# Interface edits to a minibinder against a bacterial DinB family protein

This site on a bacterial DinB family protein mixes nonpolar helical surface with charged side chains, histidines and a loop. A binder has to cover the nonpolar parts while compensating the polar groups it removes from water. The starting design is a 63-residue minibinder that meets the site mainly through its second and third helices. All structures and outcomes here are computed, so each effect on binding is a prediction, not a measurement.

Target sequence: MDKLSHKVANGFIHAYGDFARRVHALSENLSEDQFWSKPYPYGNSFGHLALHIIGNLNYYIGAQIANTGYERDREREFTEETRPSKEEVLRRLDEAVALVLATIETQTAETWSNQYEAAGAGDIVKDRFSIILRCAAHFHHHAGQMIYLEKELSK

Starting binder sequence: QSLDELKDEFLEALAEGDQEKIYEKAIDLMEYAKGNEDDPELMDEVYEFILEQREYYNKLKKK

Computed backbone of the complex, before any changes:
Amino acid sequence: MDKLSHKVANGFIHAYGDFARRVHALSENLSEDQFWSKPYPYGNSFGHLALHIIGNLNYYIGAQIANTGYERDREREFTEETRPSKEEVLRRLDEAVALVLATIETQTAETWSNQYEAAGAGDIVKDRFSIILRCAAHFHHHAGQMIYLEKELSK
Amino acid sequence: QSLDELKDEFLEALAEGDQEKIYEKAIDLMEYAKGNEDDPELMDEVYEFILEQREYYNKLKKK
């Protein structure tokens, strides 16, 4: 693995790992009911945000780079009513993150620049580097929302 | 090192066209934003800055 690919891979690996650990830590303070609670009149539950992160990673990286065959139902990420257990959702999150890390570790200096196009990615996302960076920002964004959810629910 | 300094280094890498340096400086920006937990919007700002500036410079080089 060349020097550039090593630095880029490590940066992303540490970021995705940190965000996953934060989600786990925040969830430890929530009961199953709190995990699926929507404490704001126009927001998502912690559980729905977790499903949304999972779907994002499995689609943009899993299906579109690693060719996993994942078929995303984005609407269901926000409308799921069966309330899978907190443990099961976190297991799915860990599985999605592991797939992302494995995908990152297979990239080379050349493949980071491989052209990327996927429905929903937008015109500015042109290569593998861009979508992996976008998914990291997306993960961080929703983990940030989860911080406020945990604070509100723990009052 | 400040966010403005990191942005300037990224722009310098774009102007030079050094792909290795471009990715390295983008990672530096992401790590800066990740370390600033008090501003959850900073990662979004950095992400947009990286991609928008790279696209702008790529268009300038196509003639």
């Amino acid at each position: 693995m060349d020097k550039l690919s090593h630095k880029v891979a490590n940066g992303f690996i540490h970021a995705y790992g940190d965000f996953a650990r934060r989600v786990h830590a925040l969830s430890e303070n929530l009961s199953e009911d709190q995990f699926w609670s929507k404490p704001y009149p126009y927001g998502n539950s912690f559980g729905h945000l977790a499903l949304h992160i999972i779907g994002n990673l499995n689609y943009y990286i899993g299906a579109q780079i690693a060719n996993t065959g994942y078929e995303r139902d984005r609407e269901r990420e926000f409308t799921e009513e069966t309330r899978p257990s907190k443990e099961e959702v976190l297991r799915r999150l860990d599985e999605a993150v592991a797939l992302v890390l494995a995908t990152i570790e297979t990239q080379t200096a050349e493949t980071w620049s491989n052209q990327y196009e996927a429905a929903g990615a937008g015109d500015i996302v042109k290569d593998r580097f861009s979508i992996i960076l976008r998914c990291a920002a997306h993960f961080h964004h929703h983990a940030g929302q989860m911080i406020y959810l945990e604070k509100e629910l723990s009052k | 090192q400040s966010l403005d300094e990191l942005k300037d280094e990224f722009l310098e890498a774009l102007a030079e066209g050094d792909q290795e340096k471009i990715y390295e400086k983008a990672i530096d920006l992401m790590e800066y934003a990740k370390g600033n937990e008090d501003d959850p919007e900073l990662m979004d700002e950095v992400y947009e800055f990286i991609l928008e500036q790279r696209e702008y410079y790529n268009k300038l080089k196509k003639k």

A script chooses the edits, and each trial applies them to the best design so far.

## Trial 1: tryptophan in place of Arg54

In binder helix 3, Arg54 forms a salt bridge with target Asp127 and a hydrogen bond with target Ser130. With tryptophan here, the design is predicted to bind worse. The indole rests against target Phe129, which probably fails to repay the loss of both polar links. Arginine stays.

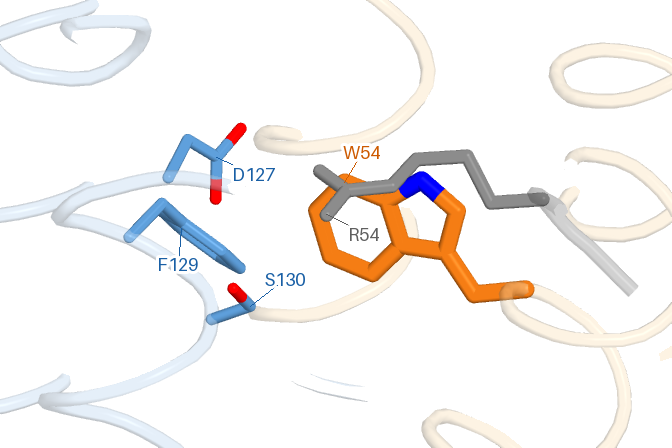
Tryptophan (orange) in place of Arg54 (gray), with target Asp127, Phe129 and Ser130 (blue). Only one of the repeated predictions is pictured each time, with dashes for its possible hydrogen bonds; the text goes by what most predictions agree on, which may be fewer bonds.

## Trial 2: edits at Glu24, Asp28, Pro40 and Arg54

Helix 2 takes serine in place of Glu24 and asparagine in place of Asp28, which respectively touch and ion-pair with target Lys7. Alongside come glutamate in place of Pro40, a loop residue grazing target His140, and methionine in place of Arg54.

Predicted binding is reduced, and the set is dropped. Ser24 and Asn28 hydrogen-bond to target Lys7, Glu40 engages target Arg22 and His140, and Met54 meets target Phe129. Losing the salt bridges at 28 and 54 may outweigh these gains, though no edit is isolated.

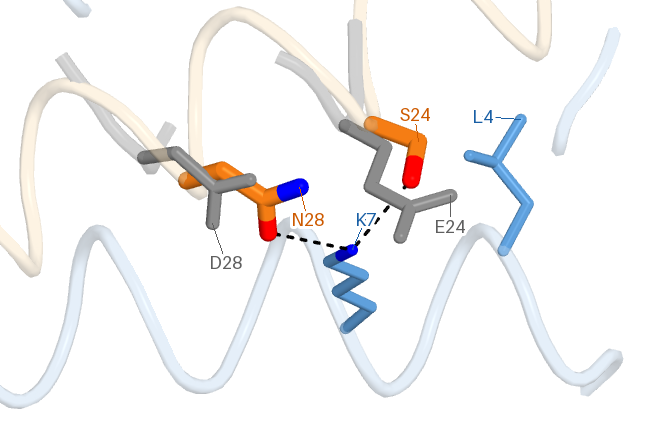
Serine in place of Glu24 and asparagine in place of Asp28, with target Leu4 and Lys7.

## Trial 3: glutamine in place of Leu51

Leu51 of binder helix 3 lies against target Ile124 and Ser130. The glutamine variant is a better predicted binder and becomes the best design so far. Gln51 keeps both contacts and adds hydrogen bonds to target Ser130 and the backbone of target Val125. An amide seems to suit this loop edge, where leucine offers polar groups no partner.

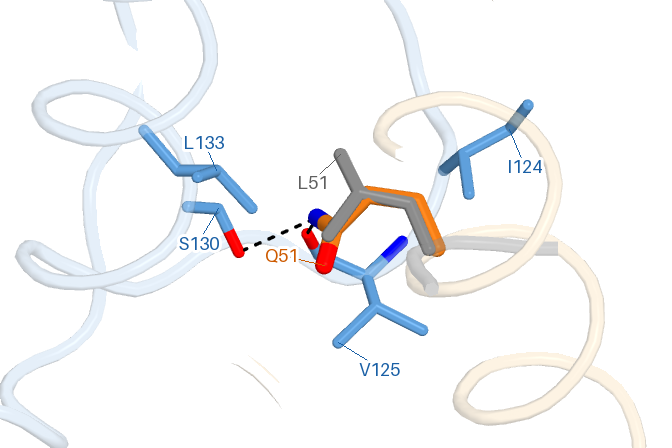
Glutamine in place of Leu51, with target Ile124, Val125, Ser130 and Leu133.

## Trial 4: edits at Tyr23, Glu31, Ile50 and Gln51

This trial puts methionine in place of Tyr23, leucine in place of Glu31, methionine in place of Ile50 and tyrosine in place of Gln51. In helix 2, Tyr23 contacts target Leu4, Trp112, Asp127 and Phe129, and Glu31 skims target Gly11. Ile50, beside Gln51, touches target Leu133.

The calculation strongly disfavors the set, which is discarded. No reliable binding arrangement emerges, so contacts cannot explain the result.

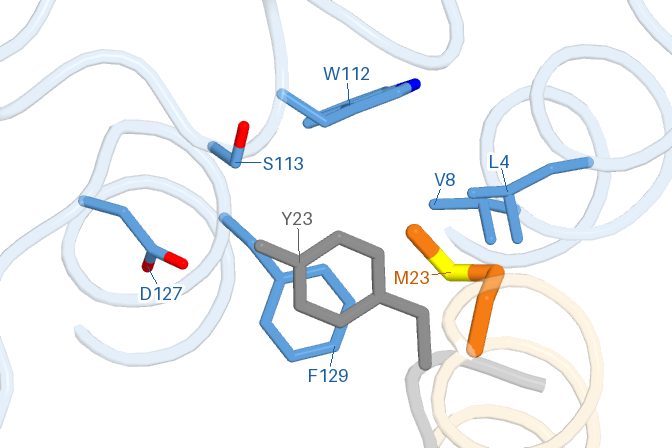
Methionine in place of Tyr23, overlaid on the earlier design's pose, with target Leu4, Val8, Trp112, Ser113, Asp127 and Phe129.

## Trial 5: edits at Glu24, Lys34, Glu37 and Tyr47

The binder takes arginine in place of Glu24, arginine in place of Lys34, aspartate in place of Glu37 and valine in place of Tyr47. The old residues meet, in order, target Leu4 and Lys7; Ala15, Asp18 and Phe19; Arg22; and Leu133 and Arg134.

Predicted binding is essentially unchanged, and none is kept. Arg34 and Asp37 preserve the salt bridges to target Asp18 and Arg22, and Val47 still touches target Leu133, which may explain the tolerance.

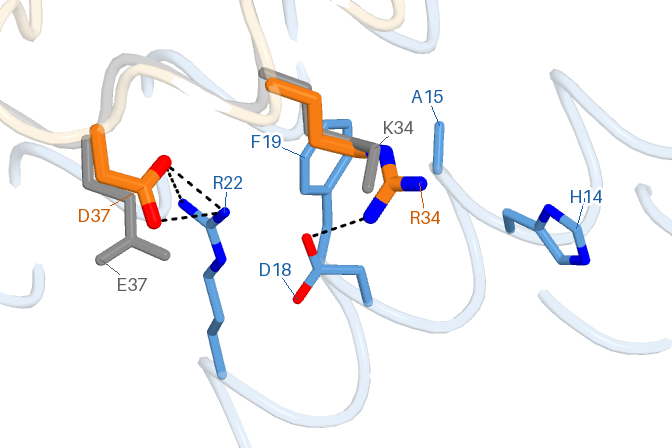
Arginine in place of Lys34 and aspartate in place of Glu37, with target His14, Ala15, Asp18, Phe19 and Arg22.

## Trial 6: asparagine in place of Glu41

Glu41, early in binder helix 3, has no persistent target partner. The variant performs about equally in silico and is set aside. Asn41 also finds no partner, so the charge here probably matters little.

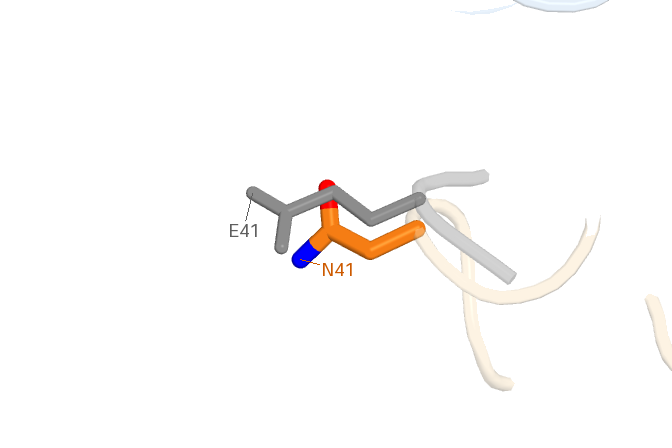
Asparagine in place of Glu41, with no target residue near enough to draw.

## Trial 7: tyrosine in place of Asp44

Asp44 in binder helix 3 hydrogen-bonds to target His141. The calculation has no clear preference, so aspartate remains. Tyr44 lies across target Ala137, His138 and His141, apparently trading the hydrogen bond for packing of similar worth.

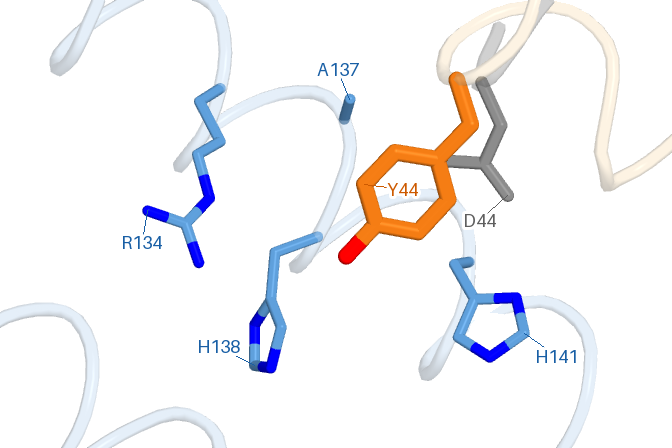
Tyrosine in place of Asp44, with target Arg134, Ala137, His138 and His141.

## Trial 8: edits at Glu20, Met30, Lys34 and Met43

Helix 2 receives asparagine in place of Glu20, leucine in place of Met30 and valine in place of Lys34, and helix 3 glycine in place of Met43. The old residues touch, respectively, target Leu4; Gly11, Phe12, Ala15 and Leu133; Ala15, Asp18 and Phe19; and Ala137 and His140.

This variant outperforms the best design so far in silico, and all four edits carry forward. Asn20 still touches target Leu4, and Leu30 reaches target Ala136. Val34 gives up the salt bridge to target Asp18, while its backbone bonds to target Arg22. The backbones of binder Ala33, Asn36 and Gly43 hydrogen-bond to target His140. Shorter side chains may let the main chain settle closer, but no single edit can be credited.

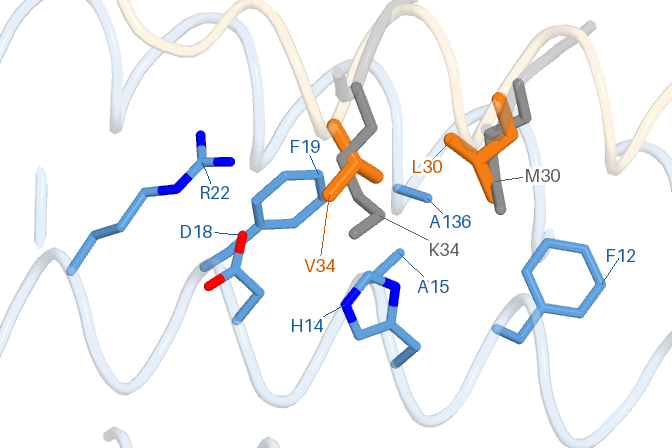
Leucine in place of Met30 and valine in place of Lys34, with target Phe12, His14, Ala15, Asp18, Phe19, Arg22 and Ala136.

## Trial 9: phenylalanine in place of Tyr23

Binder Tyr23 nestles among target Leu4, Trp112 and Phe129 and hydrogen-bonds to target Asp127. Removing its hydroxyl leaves predicted binding about the same, and tyrosine is retained. Phe23 loses the bond but keeps the packing, suggesting that the hydroxyl contributes little.

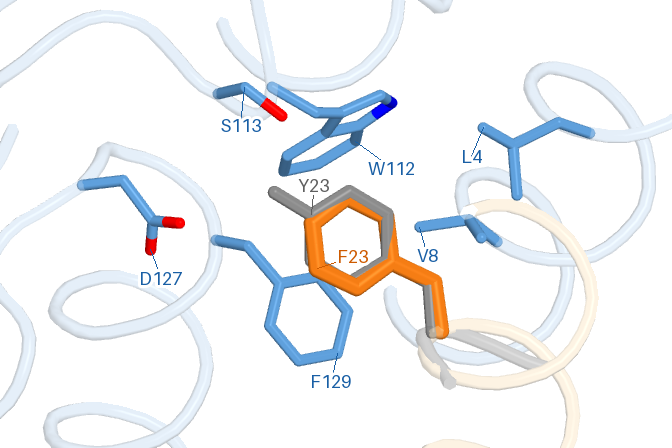
Phenylalanine in place of Tyr23, with target Leu4, Val8, Trp112, Ser113, Asp127 and Phe129.

## Trial 10: edits at Tyr23, Asp28, Pro40 and Arg54

Phenylalanine in place of Tyr23 returns with histidine in place of Asp28, arginine in place of Pro40 and tyrosine in place of Arg54. Asp28 and Arg54 pair with target Lys7 and Asp127, and Pro40 now sits against target His141, Gly144 and Tyr148.

The result is a much poorer predicted binder and is dropped. His28 disengages, Arg40 misses target Tyr148, and Tyr54 hydrogen-bonds to target Asp127 without pairing its charge. Since Phe23 alone is neutral, the cost probably involves the other edits.

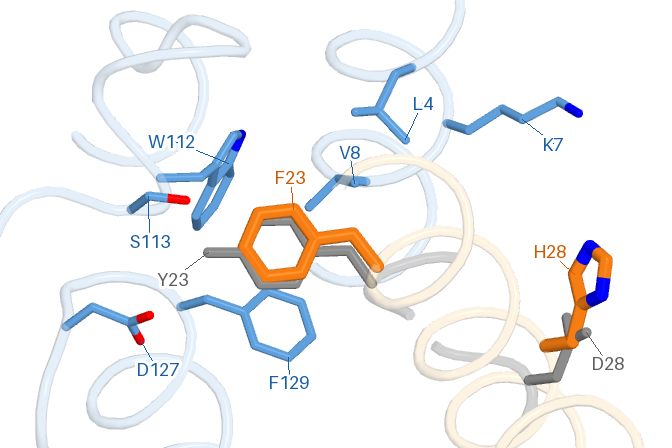
Phenylalanine in place of Tyr23 and histidine in place of Asp28, with target Leu4, Lys7, Trp112, Asp127 and Phe129.

## Trial 11: glutamine in place of Glu31

Glu31 of binder helix 2 hydrogen-bonds to target His14. The glutamine variant is predicted to bind about as well and is not adopted. Gln31 keeps that bond and adds one to the backbone of target Gly11, so a charge seems unnecessary.

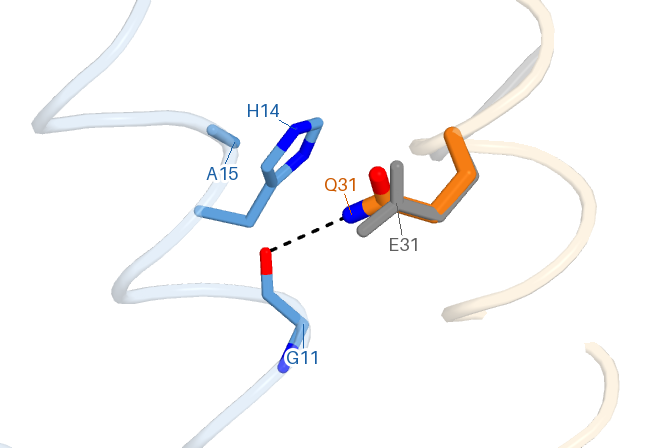
Glutamine in place of Glu31, with target Gly11, His14 and Ala15.

## Trial 12: valine in place of Ile27

From binder helix 2, Ile27 covers target Val8, Phe12 and Phe129. Predicted binding holds level, and isoleucine stays. Val27 reaches the same residues plus target Gly11, so a slightly smaller branched side chain appears sufficient.

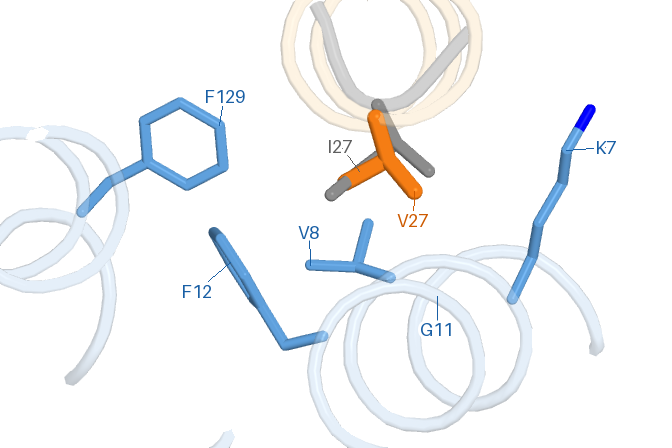
Valine in place of Ile27, with target Lys7, Val8, Gly11, Phe12 and Phe129.

## Trial 13: serine in place of Glu24

Binder Glu24 leans on target Lys7 without forming a salt bridge. Neither version is clearly favored by the calculation, so glutamate remains. Ser24 keeps the contact and adds a hydrogen bond, perhaps worth little where water competes for the lysine.

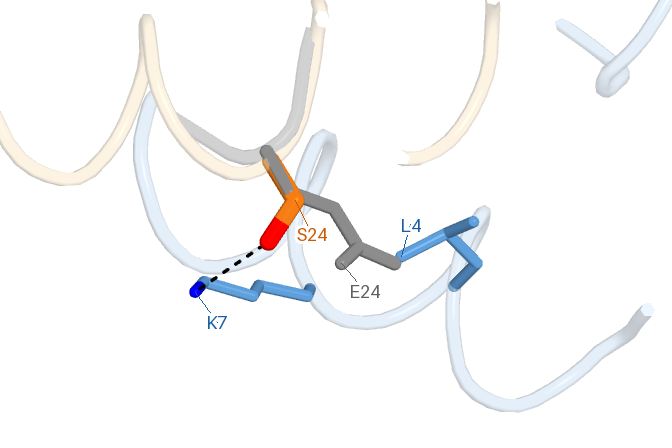
Serine in place of Glu24, with target Leu4 and Lys7.

## Trial 14: glutamate in place of Asp38

In the binder loop, Asp38 touches target Tyr148 and hydrogen-bonds to it through its own backbone. The edit makes no clear difference to predicted binding and is left out. Glu38 keeps that bond, reaches target Ile147 and pairs with target Lys151. These additions do not account for the level outcome.

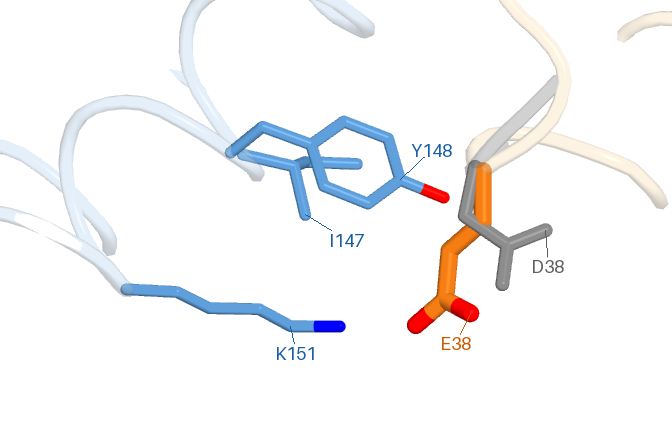
Glutamate in place of Asp38, with target Ile147, Tyr148 and Lys151.

## Trial 15: edits at Ile27, Asp38, Pro40 and Tyr47

The edits are methionine in place of Ile27, tryptophan in place of Asp38, histidine in place of Pro40 and leucine in place of Tyr47. Ile27 covers the patch around target Phe12, both loop residues touch target Tyr148, and Tyr47 meets target Leu133 and Arg134.

Predicted binding is sharply reduced, and the set is rejected. Met27 holds its patch, but Trp38 moves to target Arg22, His40 to target His140 and Gly144, and Leu47 to target Ala137 and His140. Binder Leu30 loses target Leu133 and Ala136. Bulkier loop residues may displace the binder, though the edits cannot be separated.

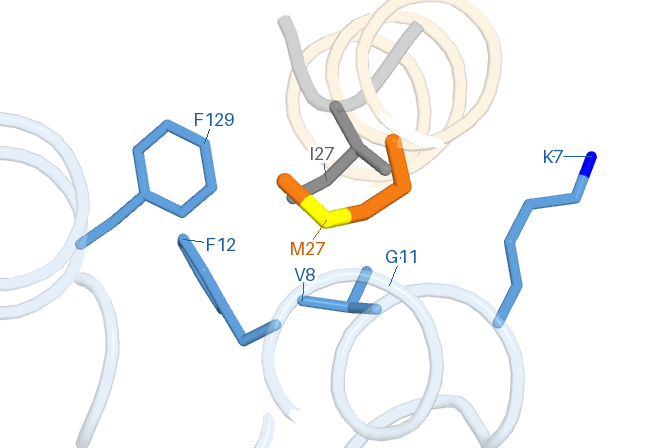
Methionine in place of Ile27, with target Lys7, Val8, Gly11, Phe12 and Phe129.

## Trial 16: lysine in place of Ala33

Late in binder helix 2, Ala33 sits against target His140, and its backbone hydrogen-bonds to that histidine. The lysine variant underperforms by a wide margin in silico, so alanine stays. Lys33 still touches the histidine, but the backbone bonds from binder positions 33 and 36 disappear. The long side chain probably prevents a close approach.

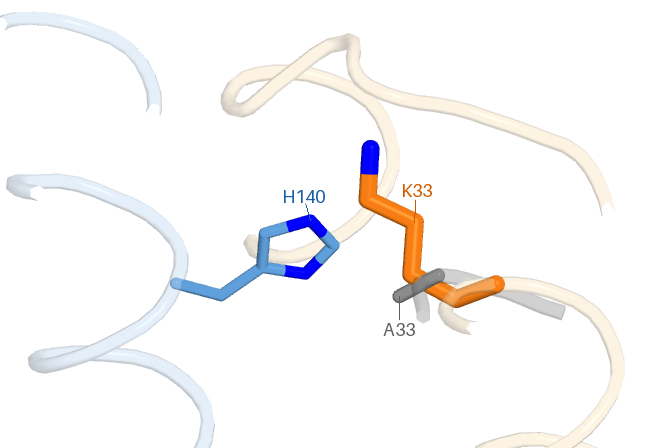
Lysine in place of Ala33, with target His140.

## Trial 17: arginine in place of Asp38

This edit reverses the charge of the binder loop residue touching target Tyr148. Predicted binding is about unchanged, and aspartate is kept. Arg38 retains the backbone hydrogen bond despite nearing the like charge of target Lys151. With the glutamate result, this suggests that charge matters little here.

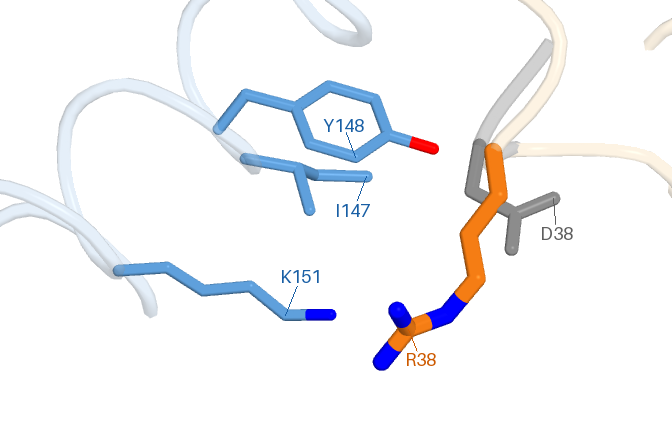
Arginine in place of Asp38, with target Ile147, Tyr148 and Lys151.

## Trial 18: edits at Glu24, Asp28, Leu42 and Asp44

Aspartate in place of Glu24 and leucine in place of Asp28 alter the partners of target Lys7. Helix 3 takes tyrosine in place of Leu42, which brushes target His140, and arginine in place of Asp44, which bonds to target His141.

The design is predicted to bind far worse and is discarded. Asp24 takes over the salt bridge, Leu28 disengages, and Tyr42 and Arg44 make only glancing contact. Binder Glu31 and Ala33 also lose hydrogen bonds, suggesting a wider disturbance with no identifiable single cause.

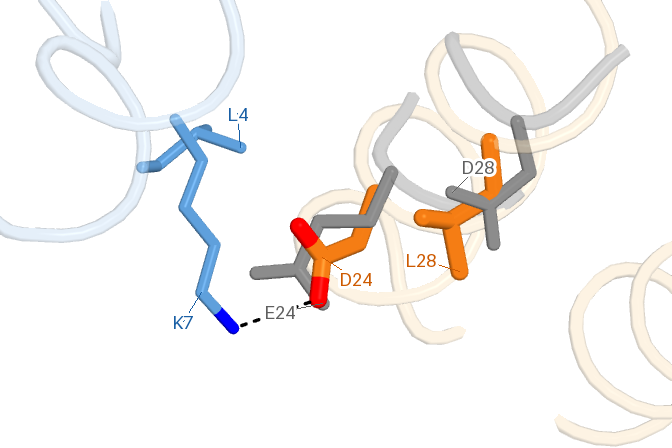
Aspartate in place of Glu24 and leucine in place of Asp28, with target Leu4 and Lys7.

## Trial 19: glycine in place of Leu30

Leu30 of binder helix 2 fits among target Phe12, Ala15, Leu133 and Ala136. Glycine is heavily disfavored by the calculation, and leucine remains. Gly30 makes no lasting contact, and distant hydrogen bonds to target Asp127 and Tyr148 vanish. The edit likely leaves a nonpolar cavity and may also loosen the helix.

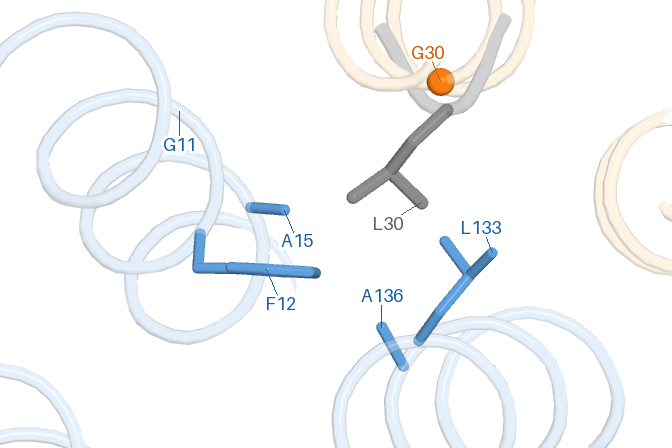
Glycine in place of Leu30, with target Gly11, Phe12, Ala15, Leu133 and Ala136.

## The design with Asn20, Leu30, Val34, Gly43 and Gln51

The best design overall combines the edits of trials 3 and 8. It is predicted to bind better than the start, and its interface is modeled with confidence.

Final binder sequence: QSLDELKDEFLEALAEGDQNKIYEKAIDLLEYAVGNEDDPELGDEVYEFIQEQREYYNKLKKK

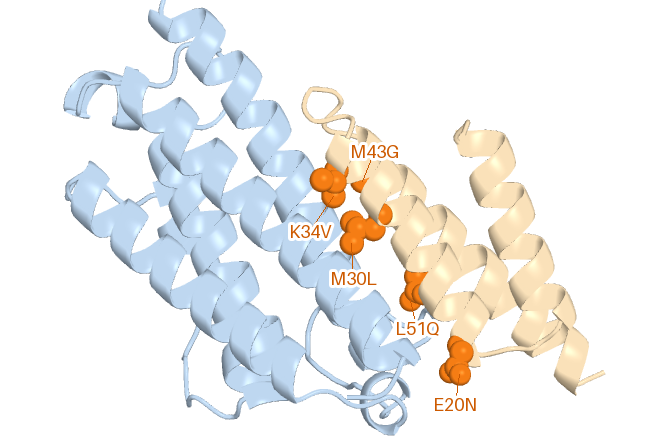
The whole final complex, with the target pale blue, the binder pale orange and side chains that differ from the start as orange spheres.

The predictions favor a nonpolar center: leucine at binder position 30 against target Phe12 and Leu133, isoleucine or valine at 27, and tyrosine or phenylalanine at 23. Around target Val125, Asp127 and Ser130 they favor polar partners, glutamine at 51 and arginine at 54. Near target His140 they favor small residues that appear to let the backbone approach, notably alanine at 33. Binder Val34 and Gly43 fit this picture but are tested only within a group.

Binder positions 24, 31, 38 and 41 tolerate the polar replacements tried singly, and extra contacts there bring no predicted gain. The calculations argue against emptying position 30, placing a long side chain at 33 or trading the salt bridge at 54 for bulk. Keeping binder Asp28 and Pro40 also looks prudent, since every set replacing either is predicted to bind worse, although neither is tested alone.